# Side-chain substitutions in an antibody Fv modelled against VNG_2274C

The target was the UPF0213 protein VNG_2274C.

Target sequence: MHHVYVIECSDGTYYTGYTTDVQRRVAEHNAGDGAKYTRGRTPVTLRHTESFDSKSEAMRREYRIKQLSRAQKEALF

Starting Fv, numbered sequentially along each chain: VH: QVQLVESGGGLVKPGGSLRLSCVSSGFTLSKSEISWVRQAPGGGLEWVANIEVKVNFTYYVDSVKGRFTSSRDNTKNSLFLQLNSLRAEDTGIYYCTRSYGDDFNWGQGTLVTVSS VL: DVVLTQSPLSLPVILGQPASISCRSSQSLVLSDGDIFLNWFQQRPGQSPRRLIYKASNLDSGVPERFSGSGSGTDFTLEISRVEAEDVGIYYCMQDLFQLYTFGQGTKVEIK

Folding the sequences together gives this model.
Amino acid sequence: MHHVYVIECSDGTYYTGYTTDVQRRVAEHNAGDGAKYTRGRTPVTLRHTESFDSKSEAMRREYRIKQLSRAQKEALF
Amino acid sequence: QVQLVESGGGLVKPGGSLRLSCVSSGFTLSKSEISWVRQAPGGGLEWVANIEVKVNFTYYVDSVKGRFTSSRDNTKNSLFLQLNSLRAEDTGIYYCTRSYGDDFNWGQGTLVTVSS
Amino acid sequence: DVVLTQSPLSLPVILGQPASISCRSSQSLVLSDGDIFLNWFQQRPGQSPRRLIYKASNLDSGVPERFSGSGSGTDFTLEISRVEAEDVGIYYCMQDLFQLYTFGQGTKVEIK
């Protein structure tokens, strides 16, 4: 199962990512082992997830969510 | 067998309203990406709305924002497009489309004519 | 919005000869995993459109092998190796990476 997620960083910014395990990935972010962007912006809080049968569909959705404005992302929550 | 059938087109005066329906079979509506495309007489294809069914989020072409609203009823396998404040330039054939994985399907279209 | 520009817009063809249509995108349509989100559609006179090619180069089910697609990034081509009478119609490229999706202007293919 493939997941797209949106987390809120400690500075109030949002980060969008892809994973096969949302709980593990959030823990990696909070441990400083996540993305470059989220290092120094922990703790992070999960705000949104979407699940997909294929990696290709999940990655397209991740890319599209990254293109949304802040207000548009907040509409997903 | 995937099928999409549009209905609800017709002749209306400018400023009028229509409600288009897209009835589907042979797939799970809640998992599919559904959209509306229109084609003016003698014209090209134009996307009107893309609907992210999983999160009930719809993108519209700028010329219809605030006038057109999409909705769905998963229990009836139906997608709807409410067309308000219609203008002559909204005249055309309206198609619904479905995308899921590598599959893509068109309906046969319903004609909307906006004329005095 | 992503703009797709087709060339030519009118393409008179001779039966049995090759034909080629190009599509240029204002933005890259390729993701990091190599997937490409450029499609080709055919609309025969009086019919609904149908998809010919997805992900730049994959033939859709039931599409004759004389059709092929190529390209990546921003530049894409649809080719018909030997044009047949049934190929008359309007051909559109379409991107489905960025919402709202967009079509090219269309290329009208007609027999000389």

Nothing was assayed: all structures and effects on binding were model predictions.

## 1. L:D33N and L:F98L

The first mutant altered two light-chain residues (H: and L: mark the antibody chains; target residues have no prefix). L:Asp33 in CDR-L1 had rested against Met59, and L:Phe98 in CDR-L3 against Tyr63, both helical residues. This mutant was predicted to bind far better and became the current lead. L:Asn33 kept the Met59 contact, L:Leu98 reached Arg64 as well as Tyr63, and L:Gln99 gained a hydrogen bond to Arg64. A neutral neighbour may have suited methionine, and leucine may have fitted more closely, but the contributions were not separated.

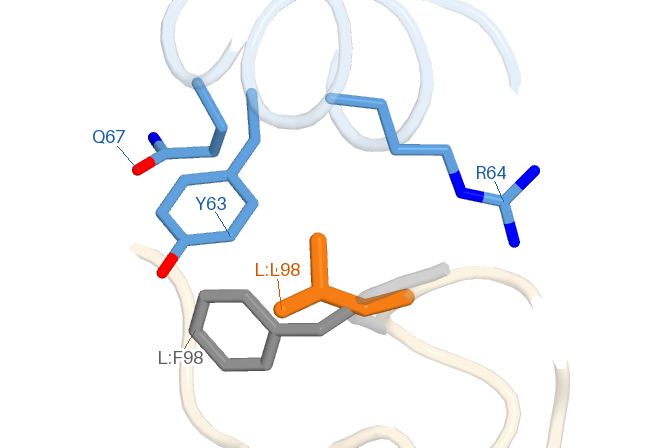
L:F98L beside Tyr63, Arg64 and Gln67, with the old side chain gray, the new one orange and target residues blue. Here and below, any dashes link polar atoms that lie close in one sampled model; the text counts only contacts that most of the models share.

## 2. H:K54Y and L:F37M

H:Lys54 in CDR-H2 lay along a target strand, touching Glu50 and Phe52 and hydrogen-bonding to the Ser51 backbone, while L:Phe37 in CDR-L1 packed against Arg60. The two mutations made predicted binding much weaker, and neither was kept. The antibody shifted: H:Tyr54 met Arg25, L:Met37 found no stable partner, and two hydrogen bonds to Arg64 disappeared. Either original residue may have helped fix the orientation.

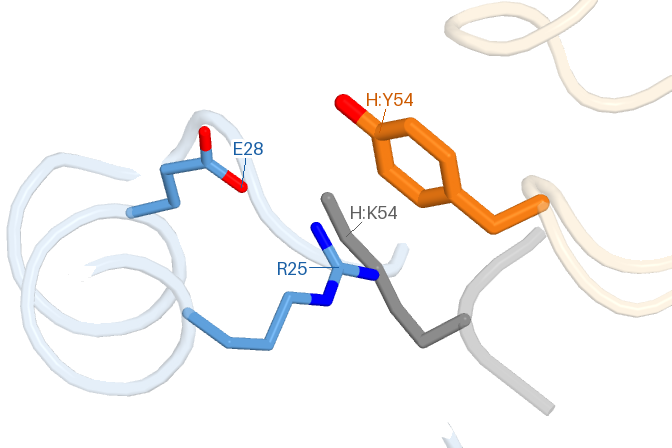
H:K54Y with Arg25 and Glu28, the old binder superposed on the new pose.

## 3. L:L31I and L:K55T

L:Leu31 in CDR-L1 touched Arg60 and Tyr63, and L:Lys55 in CDR-L2 hydrogen-bonded to Ser56. As a result of these mutations, much predicted affinity was lost, and the lead stood. L:Ile31 traded Arg60 for Met59, while L:Thr55 made no lasting contact, probably being too short to reach Ser56. The bond from L:Gln99 to Arg64 also went, although H:Glu52 gained a salt bridge to that arginine.

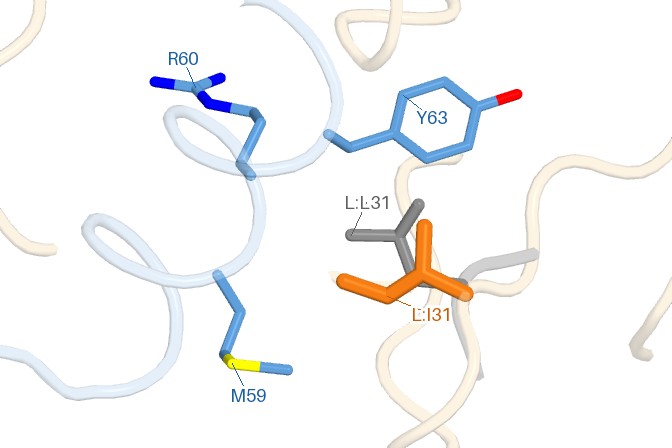
L:L31I beside Met59, Arg60 and Tyr63.

## 4. H:E52Y and L:L98A

H:Glu52 in CDR-H2 formed a salt bridge with Arg61, and L:Leu98 covered Tyr63 and Arg64. The model indicated impaired binding for this pair, which was discarded. H:Tyr52 lay against Arg61 and hydrogen-bonded to Glu50, but L:Ala98 only grazed its partners, and L:Gln99 lost its bond to Arg64. Removing leucine's nonpolar bulk plausibly cost more than the new contacts supplied.

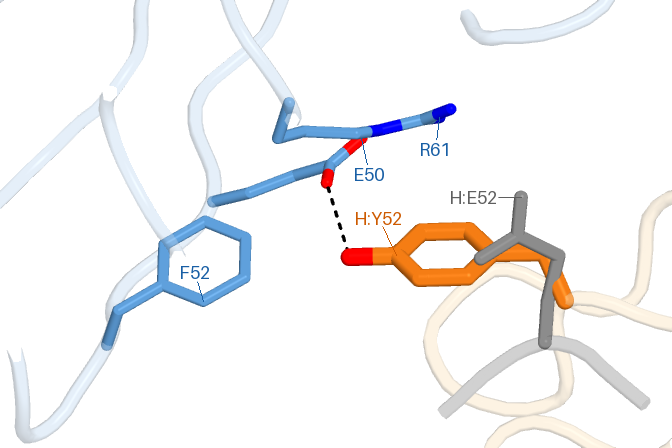
H:E52Y beside Glu50, Phe52 and Arg61.

## 5. H:Y100L and H:G101I

In CDR-H3, H:Tyr100 hydrogen-bonded to the loop residue Asp53, and H:Gly101 only brushed Glu57. This mutant was predicted to bind better and became the current lead. H:Leu100 gave up Asp53 and settled against Glu57, while H:Ile101 contacted Ser56, Glu57 and Arg60 and bonded to Glu57 through its backbone. Charged side chains have hydrocarbon stems, and covering these probably helped, though neither mutation was tested alone.

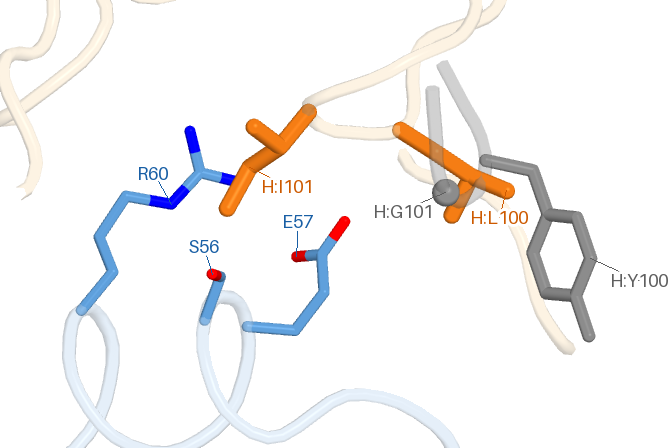
H:G101I and H:Y100L with Ser56, Glu57 and Arg60, the old binder superposed on the new pose.

## 6. H:I101K and L:L31V

H:Ile101 sat against Ser56, Glu57 and Arg60, and L:Leu31 against Arg60 and Tyr63. Replacing them made predicted binding weaker, so both stayed. H:Lys101 scarcely reached Asp53 or Glu57 despite their opposite charge, and L:Val31 retained only Tyr63. H:Glu33 lost its salt bridge to Arg64, and H:Val55 its contact with Leu76. Close packing appeared more useful here than a nearby complementary charge.

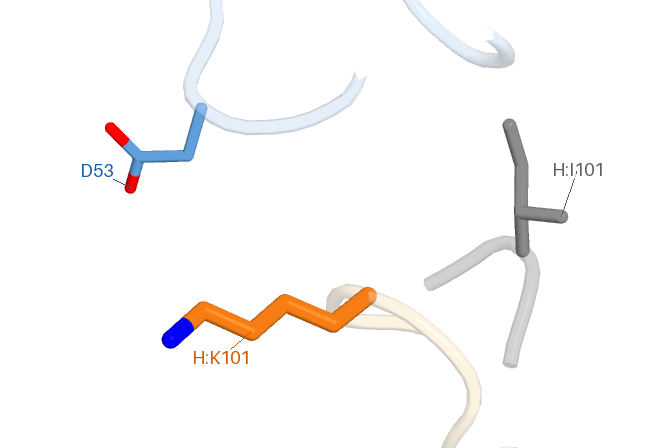
H:I101K with Asp53, the old binder superposed on the new pose.

## 7. H:K54Y and L:L97Y

H:Lys54 engaged Glu50, Ser51 and Phe52, while L:Leu97 in CDR-L3 touched Tyr63 and bonded to Arg64 through its backbone. The double tyrosine mutant was predicted to bind far worse and was set aside. Most contacts survived, but H:Tyr54 missed Phe52, and L:Leu98 left Tyr63. The rings may have been awkwardly bulky, although these modest changes did not fully explain so large a decline.

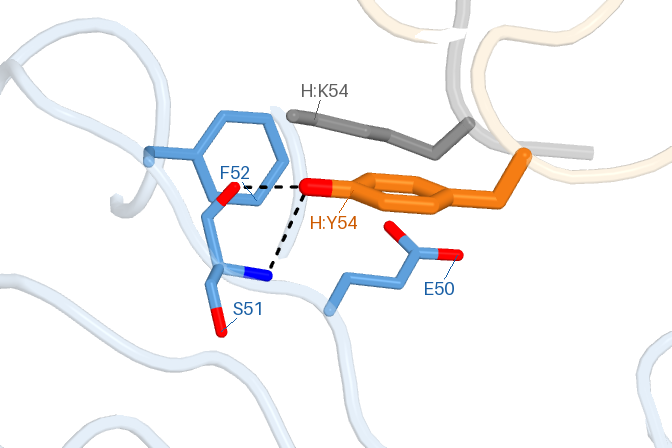
H:K54Y beside Glu50, Ser51 and Phe52.

## 8. H:K31Q and L:L31D

H:Lys31 in CDR-H1 was in marginal contact with Asp53, and L:Leu31 lay on Arg60 and Tyr63. With these mutations, predicted affinity fell sharply, and the lead was retained. In a shifted pose, H:Gln31 contacted Phe52 and Asp53 and bonded to the Asp53 backbone, but L:Asp31 merely skimmed Gln67. A short carboxylate, costly to strip of water, probably could not replace leucine against the tyrosine.

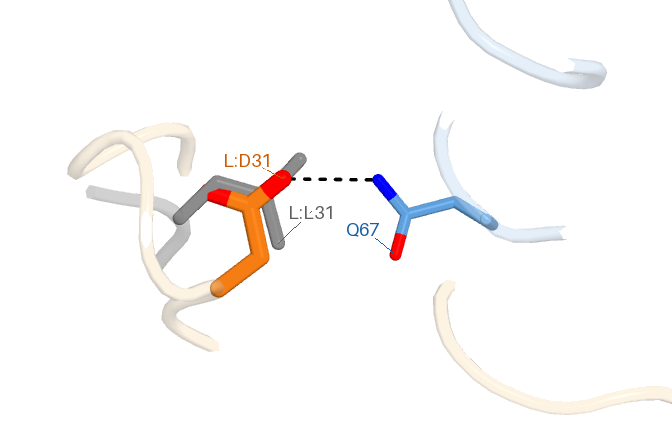
L:L31D with Gln67, the old binder superposed on the new pose.

## 9. H:K54V and L:D35Y

H:Lys54 spanned the strand from Glu50 to Phe52, and L:Asp35 in CDR-L1 hydrogen-bonded to Ser56. The modelled interface of this mutant was far poorer, and it was dropped. H:Val54 reached only Glu50, while L:Tyr35 lay across the target's Lys55, Ser56 and Met59. Both positions lost a hydrogen bond, for which broader packing apparently did not compensate.

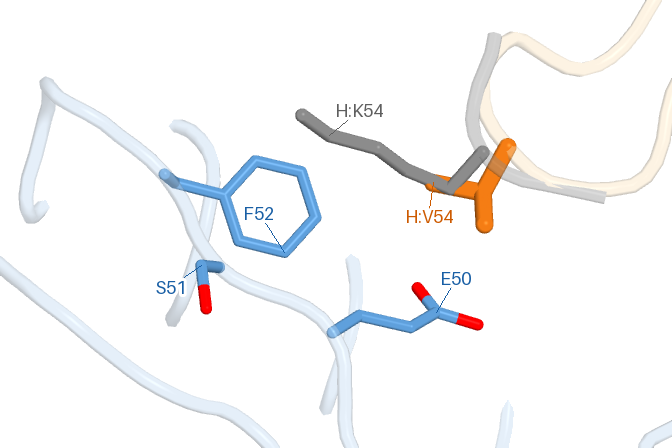
H:K54V beside Glu50, Ser51 and Phe52.

## 10. H:E52Y and L:L31I

H:Glu52 was paired with Arg61, and L:Leu31 touched Arg60 and Tyr63. Together the mutations made predicted binding stronger, giving a new lead. H:Tyr52 both packed against and hydrogen-bonded to Glu50 and Arg61, while L:Ile31 covered Met59 and Tyr63. Tyrosine's ring and hydroxyl seemed suited to bridging the strand and helix. Both mutations had appeared in poorer mutants, which cast suspicion on their earlier partners, L:L98A and L:K55T, although CDR-H3 had since changed too.

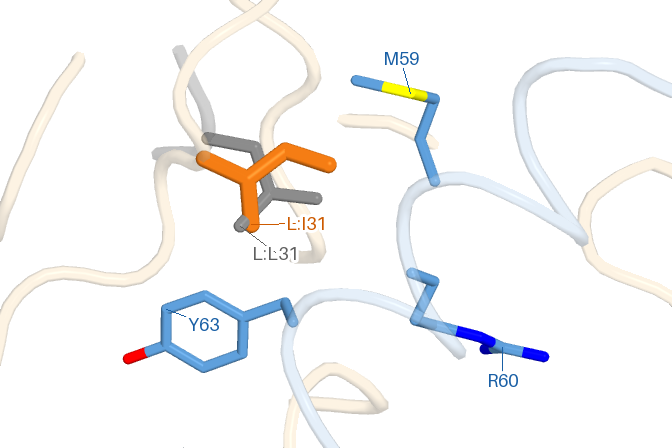
L:L31I beside Met59, Arg60 and Tyr63.

## 11. H:Y59K and L:I31E

H:Tyr59 in CDR-H2 lightly touched Arg61, and L:Ile31 rested on Met59 and Tyr63. As a result of these mutations, predicted affinity dropped steeply, and the lead was unchanged. The complex could not be modelled reliably, so no new contacts could be assigned. Lysine near Arg61 may have been repelled, and glutamate, like aspartate before it, may have been ill suited to the nonpolar patch.

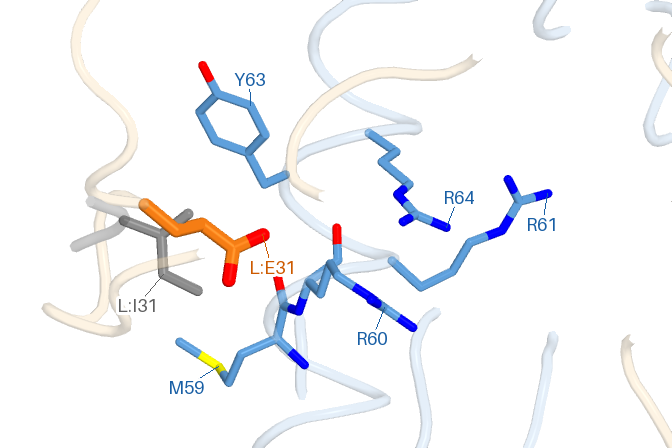
L:I31E with Met59, Arg60, Arg61, Tyr63 and Arg64, the mutant superposed on the earlier design's pose.

## 12. L:N33R and L:Y101F

L:Asn33 touched Met59, while L:Tyr101 in CDR-L3 lay against Arg64 and hydrogen-bonded to it. The model indicated impaired binding, and neither mutation was adopted. L:Arg33 kept Met59 but brought positive charge close to the target's Lys55. L:Phe101, lacking the hydroxyl, nearly lost Arg64, and a salt bridge from H:Lys31 to Asp53 disappeared. Repulsion and lost polar contacts could each have contributed.

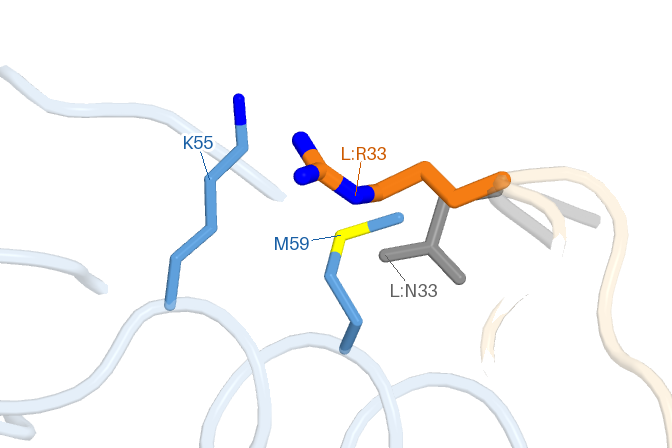
L:N33R beside the target's Lys55 and Met59.

## 13. H:K54L and L:F37D

H:Lys54 bonded to the Ser51 backbone and touched Phe52, and L:Phe37 lay against Arg60. This mutant was predicted to bind far worse and was rejected. No trustworthy pose emerged. Leucine's side chain could not donate a hydrogen bond, and aspartate, though opposite in charge to Arg60, lacked the flat face that the arginine probably favoured.

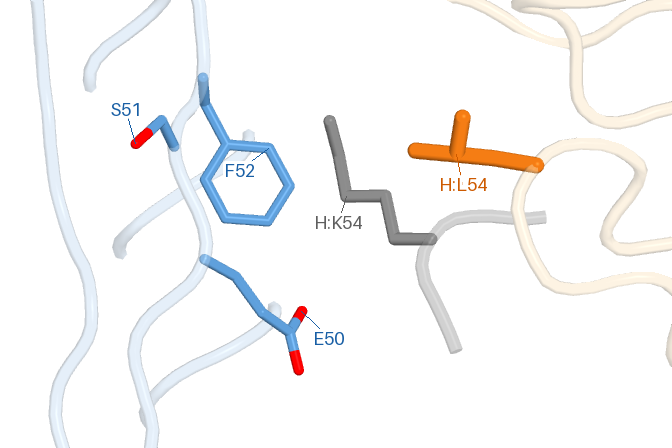
H:K54L with Glu50, Ser51 and Phe52, the mutant superposed on the earlier design's pose.

## 14. H:I101V and L:D35V

H:Ile101 contacted Ser56, Glu57 and Arg60, and L:Asp35 hydrogen-bonded to Ser56. The two valines made predicted binding much weaker and were not carried forward. H:Val101 preserved isoleucine's contacts, whereas L:Val35 hardly met Ser56. H:Val55 left Leu76, and H:Asp102 gained a bond to Ser54. The lost Ser56 hydrogen bond was a plausible cause, consistent with L:D35Y, but was not isolated.

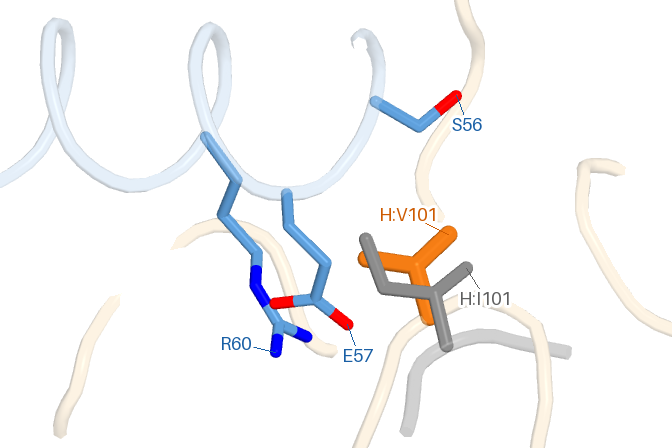
H:I101V beside Ser56, Glu57 and Arg60.

## 15. H:K54N and H:I101Y

H:Lys54 held Ser51 and Phe52, while H:Ile101 fitted against Ser56, Glu57 and Arg60. Much predicted affinity was lost through these mutations, leaving the lead in place. H:Asn54 kept the Ser51 bond but not Phe52, H:Tyr101 had no persistent partner, and the Leu76 contact vanished. Asparagine probably lacked lysine's reach, and tyrosine may have been too large for its site.

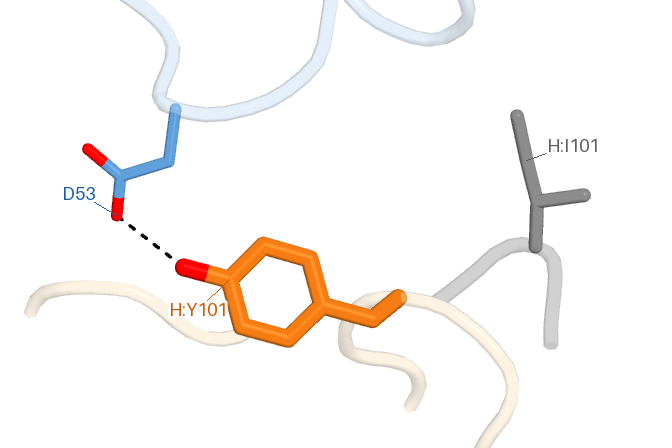
H:I101Y with Asp53, the old binder superposed on the new pose.

## 16. H:L100V and L:I31V

H:Leu100 by now only grazed Glu57, and L:Ile31 covered Met59 and Tyr63. The model indicated impaired binding, so the lead was kept. H:Val100 remained peripheral, but neighbouring H:Ile101 lost its Arg60 contact and its backbone bond to Glu57. L:Val31 again reached only Tyr63. Valine seemed too small at L:31, and may have altered the CDR-H3 conformation at H:100.

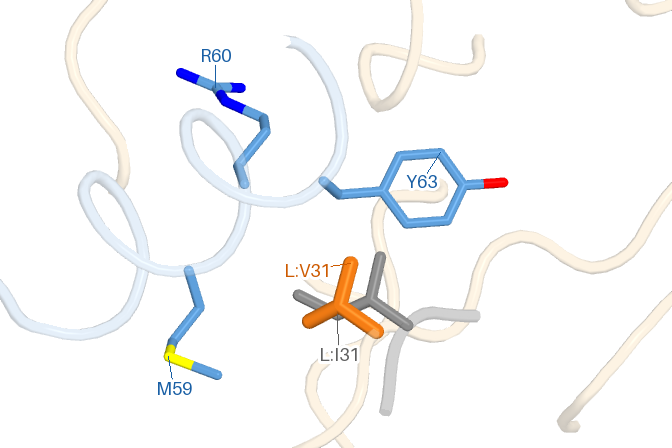
L:I31V beside Met59, Arg60 and Tyr63.

## The final design and the target's preferences

The best design was mutant 10, carrying H:E52Y, H:Y100L, H:G101I, L:L31I, L:D33N and L:F98L. Its interface was modelled with confidence, and it was predicted to bind far better than the starting Fv.

Final sequence: VH: QVQLVESGGGLVKPGGSLRLSCVSSGFTLSKSEISWVRQAPGGGLEWVANIYVKVNFTYYVDSVKGRFTSSRDNTKNSLFLQLNSLRAEDTGIYYCTRSLIDDFNWGQGTLVTVSS VL: DVVLTQSPLSLPVILGQPASISCRSSQSLVISNGDIFLNWFQQRPGQSPRRLIYKASNLDSGVPERFSGSGSGTDFTLEISRVEAEDVGIYYCMQDLLQLYTFGQGTKVEIK

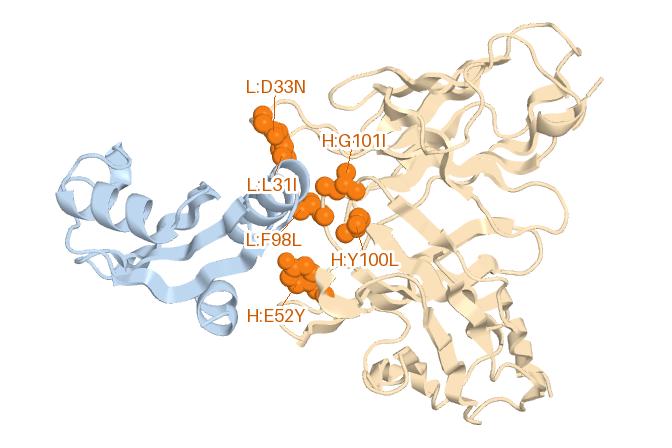
The whole final complex, with the target pale blue, the binder pale orange and side chains differing from the start as orange spheres.

Because mutations always came in pairs, preferences at single positions remained inferences. Along the helix from Ser56 to Arg64, the predictions favoured medium-sized aliphatic residues: isoleucine at L:31 on Met59 and Tyr63, leucine at L:97 and L:98 on Tyr63, and isoleucine at H:101, beside leucine at H:100. Neutral asparagine suited L:33. Arg60 and Arg64 were held by acidic H:Glu33 and L:Asp96, which were never varied, together with the ring of L:Phe37 and the hydrogen bonds of L:Gln99 and L:Tyr101. Ser56 favoured polar partners, L:Asp35 and L:Lys55.

Toward the strand, the predictions favoured tyrosine at H:52, linking Glu50 and Arg61, and lysine at H:54, the only residue tried there that was seen to engage both Ser51 and Phe52. H:Lys31 on Asp53 and H:Val55 on Leu76 completed the interface.

The predictions argued against acidic residues at L:31 or L:37, positive charge at L:33, lysine or tyrosine at H:101, shrinking L:31 or L:98, and giving up the hydrogen bonds to Ser51, Ser56 or Arg64.